Researcher: The binder covers a patch of loops and strands on a nuclear transport factor 2 family protein from Rhodococcus, possibly one domain of it.

Target: MNPDVTTLIQGELDDMYDAFQHRDWERFNVHLDPSVTAWETHLPEMIDGQAELDALRASRPAPARLSDFGASALKVDSWGDTALARYLLIGIDAATAIERRSRVTEAFRWNGTRWVIVHRHSERLQPVPSA

Starting binder: SEEEKDRKLAEIIAQAERLLASGNPSLEDLQDVALRAEEVLGDEEVDQASAIFAKAVEEPPPKNPQESAVVALKAVLPFLKEKREERKRRRRR

What is that surface like?

Modeller: It mixes arginines with nonpolar side chains and exposed backbone, facing the binder's second and third helices. Every structure and outcome here is computed, not measured.

Researcher: The first trial pairs D43S with P61V. Binder Asp43 touches target His42 and Arg124, while binder Pro61 has no steady contact. What does that do to binding?

Modeller: It weakens predicted binding, and no reliable pose emerges. Losing an acid beside Arg124 may hurt, but either swap could be responsible. The starting design remains the current lead.

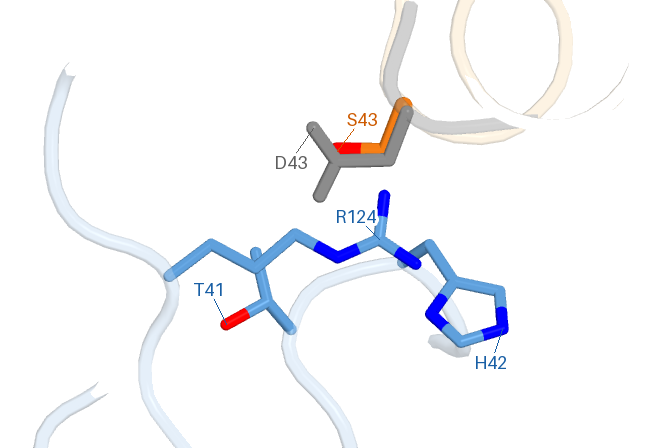
D43S near target Thr41, His42 and Arg124, with the old side chain gray, the new orange and target residues blue. Only one of the repeated predictions is pictured each time, with dashes for its possible hydrogen bonds; the discussion ignores those that don't recur across predictions.

Researcher: Binder Glu38 forms a salt bridge with target Arg100. Is E38K expected to enhance or reduce affinity?

Modeller: It is expected to reduce it sharply, leaving the placement uncertain. Lysine presumably turns attraction to Arg100 into repulsion. The swap is dropped.

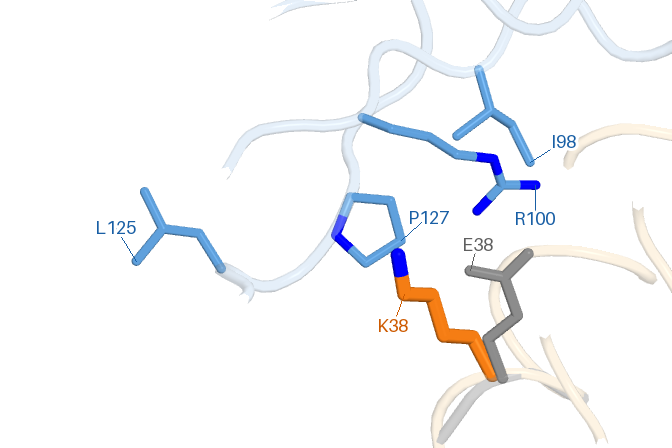
E38K, overlaid on the earlier pose, near target Ile98, Arg100 and Pro127.

Researcher: E38D shortens that same acid, and D47Y replaces an aspartate paired with target Arg60 and Arg124. What are they likely to do together?

Modeller: Likely enhance predicted binding, making this the current lead. Asp38 pairs with both Arg100 and Arg124 and touches Pro127 of the target. Tyr47 lies against target Arg60, Pro61 and Pro63, hydrogen-bonding to the Pro61 backbone. Prolines suit an aromatic ring, though neither swap can take sole credit.

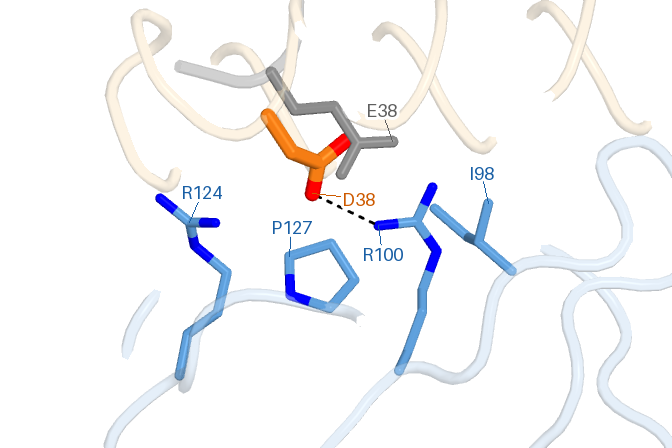
E38D near target Arg100, Arg124 and Pro127.

Researcher: Binder Glu44 now has a salt bridge to target Arg60. Would E44Q strengthen the grip?

Modeller: No, predicted binding stays roughly where it was, so the current lead stands. Gln44 only grazes target His42. The lost bridge seems dispensable, perhaps because water competes for it.

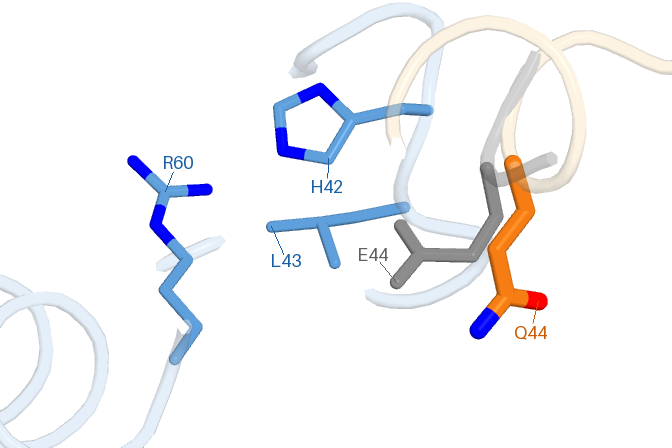
E44Q near target His42 and Arg60.

Researcher: What does E44H, replacing that same partner of Arg60, do to binding?

Modeller: Nothing notable in the prediction, and Glu44 stays. Histidine hydrogen-bonds to the backbone of target His42 instead. Both replacements suggest a tolerance for polar side chains here.

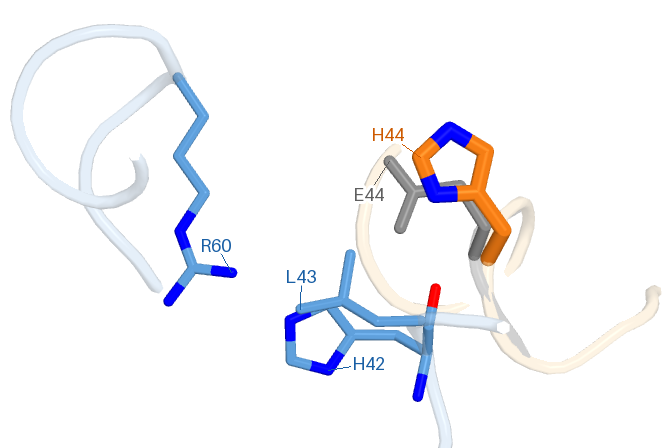
E44H near target His42 and Arg60.

Researcher: Binder Leu30 rests against target Thr96. Should L30F raise or lower affinity?

Modeller: It is expected to lower it greatly, with no dependable pose, so Leu30 stays. The larger ring may crowd the target loop or disturb the binder's own helix packing.

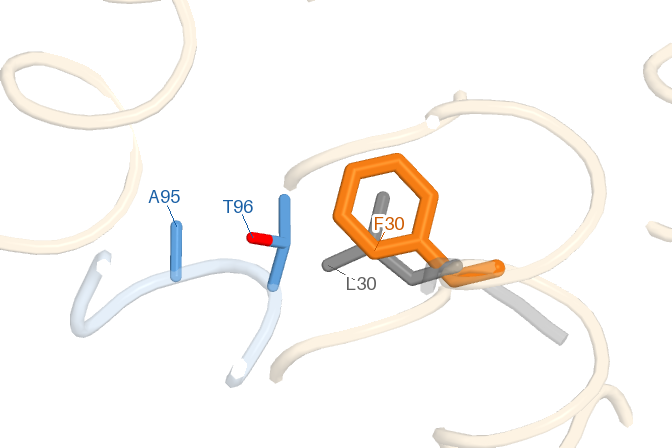
L30F near target Ala95 and Thr96.

Researcher: Next are D38S, Y47R and F53L. On the target, Asp38 engages Arg100 and Arg124, Tyr47 covers the Arg60 to Pro63 loop, and Phe53 touches Thr96. What is the likely effect?

Modeller: Likely a large loss of predicted binding, and the complex becomes uncertain. Removing an acid and adding a positive charge near target arginines could both hurt, but the swaps aren't separated. None is kept.

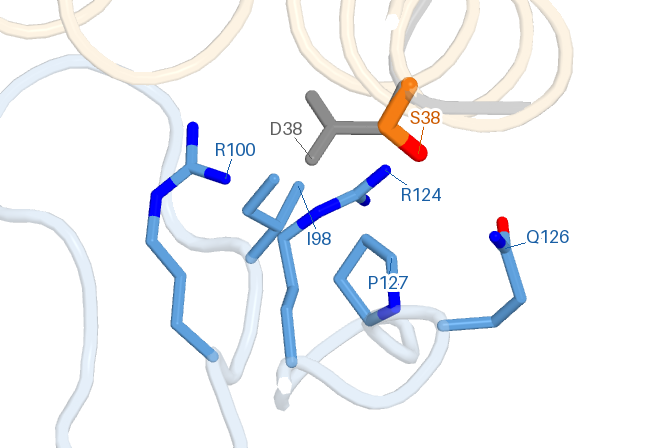
D38S, overlaid on the earlier pose, near target Arg100, Arg124 and Pro127.

Researcher: Would D43S with F53Q tighten the grip? In the current lead, Asp43 hydrogen-bonds to target Thr41, touches His42 and pairs with Arg124, while Phe53 meets target Thr96.

Modeller: No, the modelled grip weakens, and the pair is set aside. Ser43 merely touches Arg124, and Gln53 hydrogen-bonds to the backbone of target Arg65. The binder shifts, and its Tyr47 loses the bond to target Pro61. Giving up Asp43's polar contacts may explain the slip.

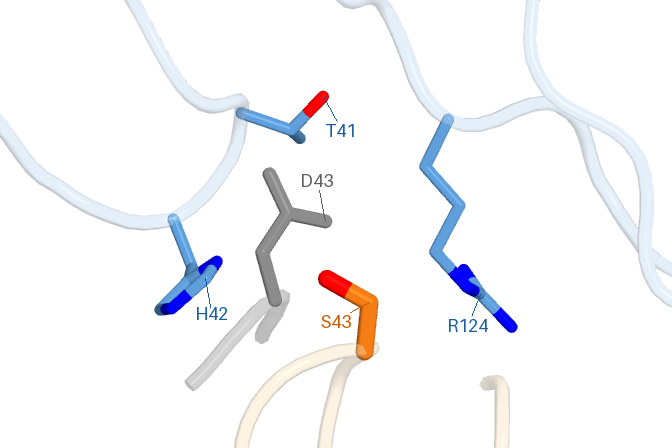
D43S near target Thr41, His42 and Arg124.

Researcher: Binder Ser50 only brushes target Ala64, Asp93 and Arg100. What does S50Q do?

Modeller: Predicted binding holds steady, so the current lead is unchanged. Gln50 reaches Arg100, and the binder gains contacts with target Ala95 but loses some with Thr96 and Pro61. These may cancel out.

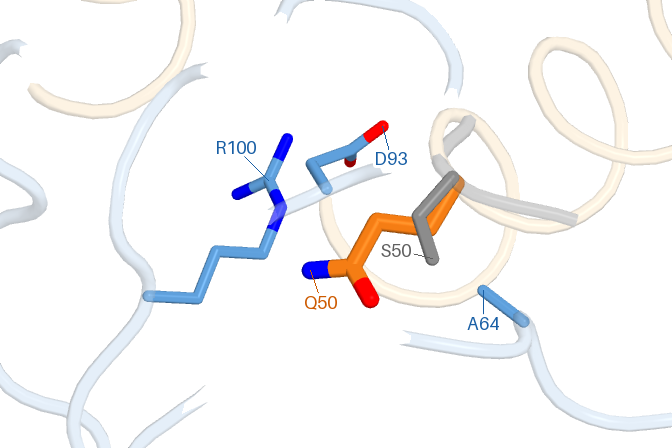
S50Q near target Ala64, Asp93 and Arg100.

Researcher: Now take Q31R, S50A and E58K. Gln31 bonds to the backbone of target Ala97 and touches Ile98 and Pro129, Ser50 makes those light contacts, and Glu58 pairs with target Arg65. Is the set expected to enhance or reduce affinity?

Modeller: To reduce it steeply, with no convincing pose, so all are dropped. Added positive charge plausibly suits this arginine-rich surface poorly, though no single swap can be blamed.

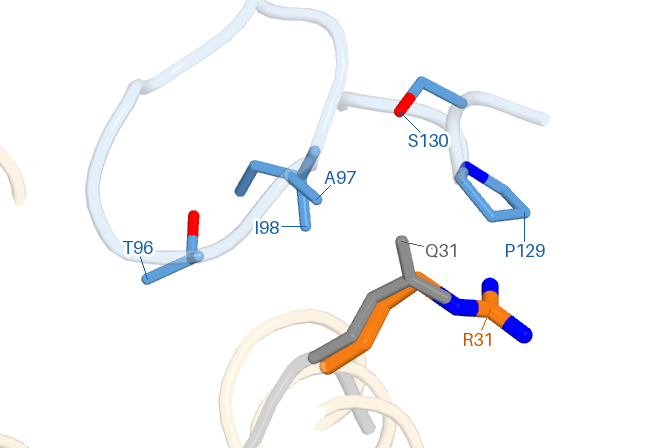
Q31R, overlaid on the earlier pose, near target Ala97, Ile98 and Pro129.

Researcher: What is F53Q likely to do alone, replacing the ring against target Thr96?

Modeller: Likely enhance predicted binding greatly, and this becomes the current lead. Gln53 hardly reaches target Ala95 and Thr96, so the contacts don't explain the gain. It does suggest that D43S drove the loss when the two were paired.

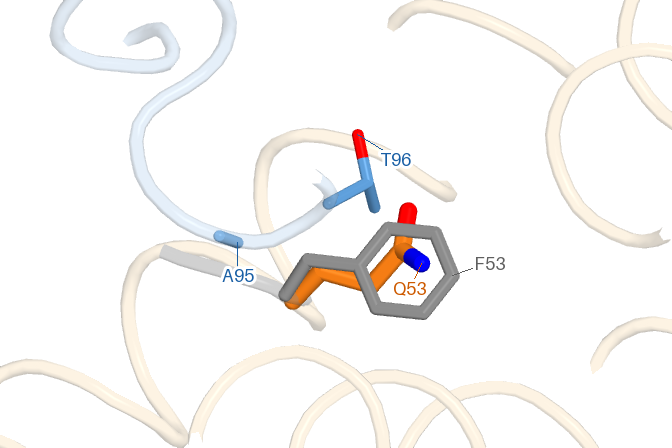
F53Q near target Ala95 and Thr96.

Researcher: Would L35M, D38E and S50G strengthen the grip? Leu35 lies against target Ile98, Pro127, Val128 and Pro129. Asp38 still holds Arg100 and Arg124, and Ser50 remains in light contact.

Modeller: Yes, predicted binding strengthens, and all three enter the current lead. Met35 keeps leucine's partners, Glu38 keeps Arg100 and Pro127 but releases Arg124, and Gly50 skims target Ala64. Flexible methionine may fit the nonpolar patch better, but its share is unknown.

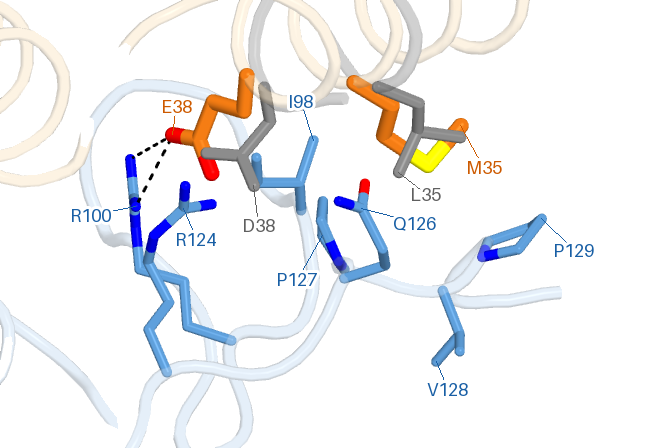
L35M and D38E near target Ile98, Arg100, Pro127, Val128 and Pro129.

Researcher: What do E44Q, Y47M and E58K do together? Glu44 pairs with target Arg60, Tyr47 touches target His42, Arg60 and Pro63 and bonds to the Pro61 backbone, and Glu58 grazes target Arg65.

Modeller: They weaken predicted binding severely, leaving no trustworthy pose, and are discarded. E44Q alone was tolerated earlier, so suspicion falls on the lost tyrosine or the reversed charge.

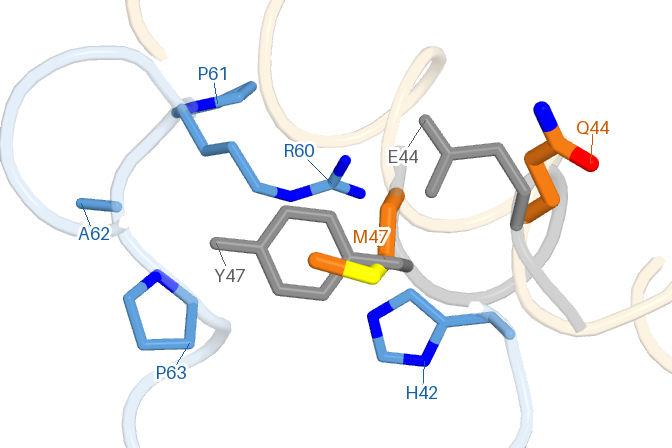
Y47M and E44Q near target His42, Arg60, Pro61 and Pro63.

Researcher: Binder Gln31 now hydrogen-bonds to target Ser130 and the Ala97 backbone, and touches Ala97 and Ile98. Is Q31L expected to help or harm affinity?

Modeller: It is expected to harm it, so Gln31 stays. Leucine still touches Ala97 and Ile98 but makes neither hydrogen bond, suggesting that glutamine's amide matters.

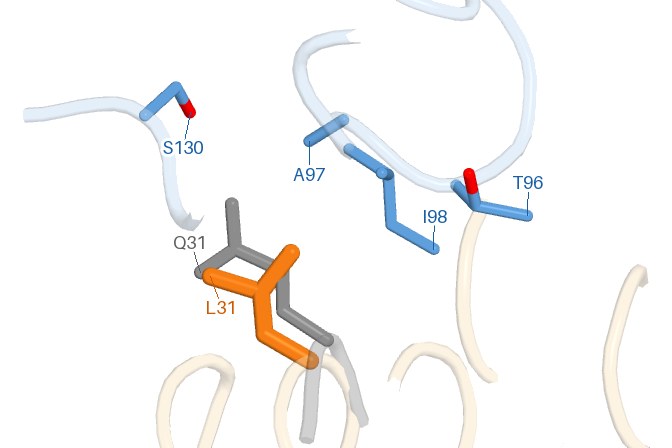
Q31L near target Ala97, Ile98 and Ser130.

Researcher: Consider A34R, M35I and A51R. Ala34 touches target Ile98, Met35 covers Ile98 and Pro127 to Pro129, and Ala51 meets target Pro61. What is likely to happen?

Modeller: Predicted binding likely falls a long way, with no settled pose, and the current lead stands. Arginines may be too bulky and positive for these alanine sites, and branched isoleucine may fit poorly. The effects can't be disentangled.

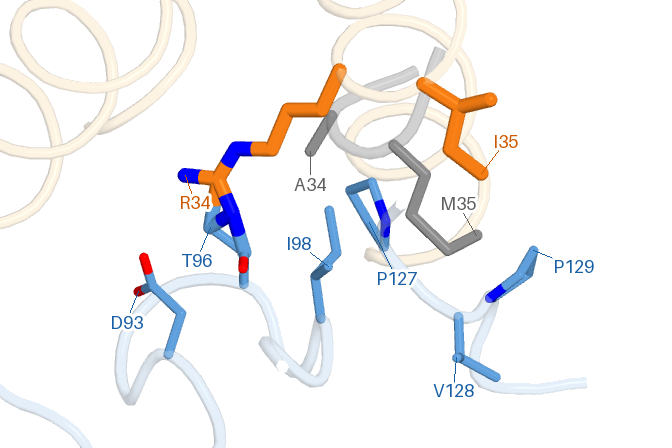
M35I and A34R near target Thr96, Ile98, Pro127 and Pro129.

Researcher: Y47F removes the hydroxyl from the tyrosine that covers target His42, Arg60 and Pro63 and bonds to the Pro61 backbone. Would it strengthen the grip?

Modeller: No, the predicted grip is far weaker and the placement unreliable, so Tyr47 stays. The ring alone seems insufficient, probably because the hydroxyl's hydrogen bond anchors it to the loop.

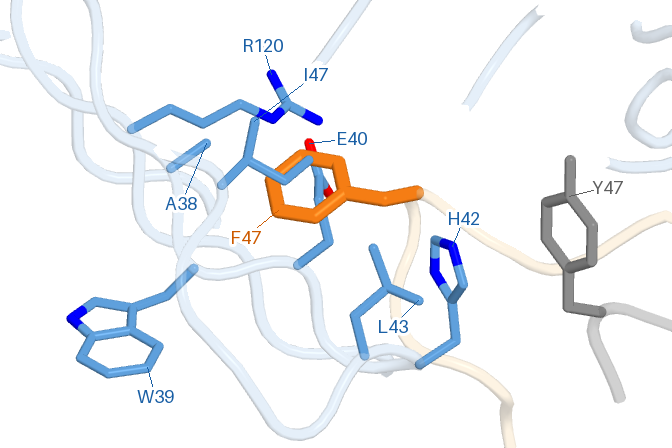
Y47F, overlaid on the earlier pose, with target Trp39, Glu40, His42 and Arg120.

Researcher: Which design comes out best overall?

Modeller: The one carrying L35M, D47Y, S50G and F53Q, with position 38 back at glutamate. It is predicted to bind far better than the start, with a confidently modelled interface.

Final binder: SEEEKDRKLAEIIAQAERLLASGNPSLEDLQDVAMRAEEVLGDEEVYQAGAIQAKAVEEPPPKNPQESAVVALKAVLPFLKEKREERKRRRRR

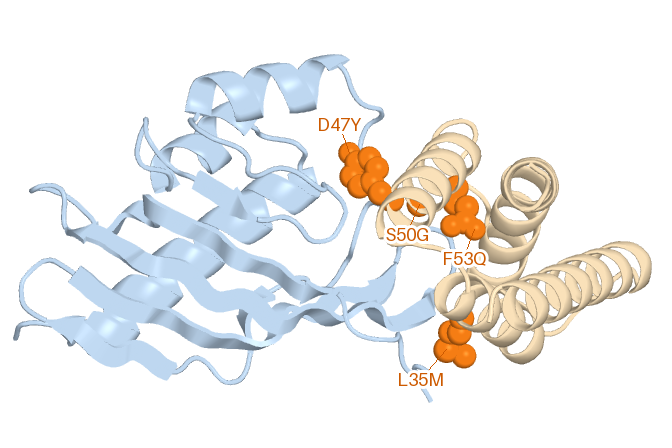
The whole final complex, target pale blue and binder pale orange, with side chains that differ from the start as orange spheres.

Researcher: So what does this target want from a binder?

Modeller: The predictions favor acids at binder positions 38 and 43, facing target Arg100 and Arg124. They favor Tyr47 and Gln31, which combine packing with hydrogen bonds to target backbone, and methionine or leucine at 35 against target Ile98 and Pro127 to Pro129. Glutamine beats phenylalanine at 53, while 44 and 50 allow some variety. They argue against phenylalanine at 30, removing the polar groups at 31, 43 or 47, and adding positive charge near the target's arginines, although only E38K tests that last point alone.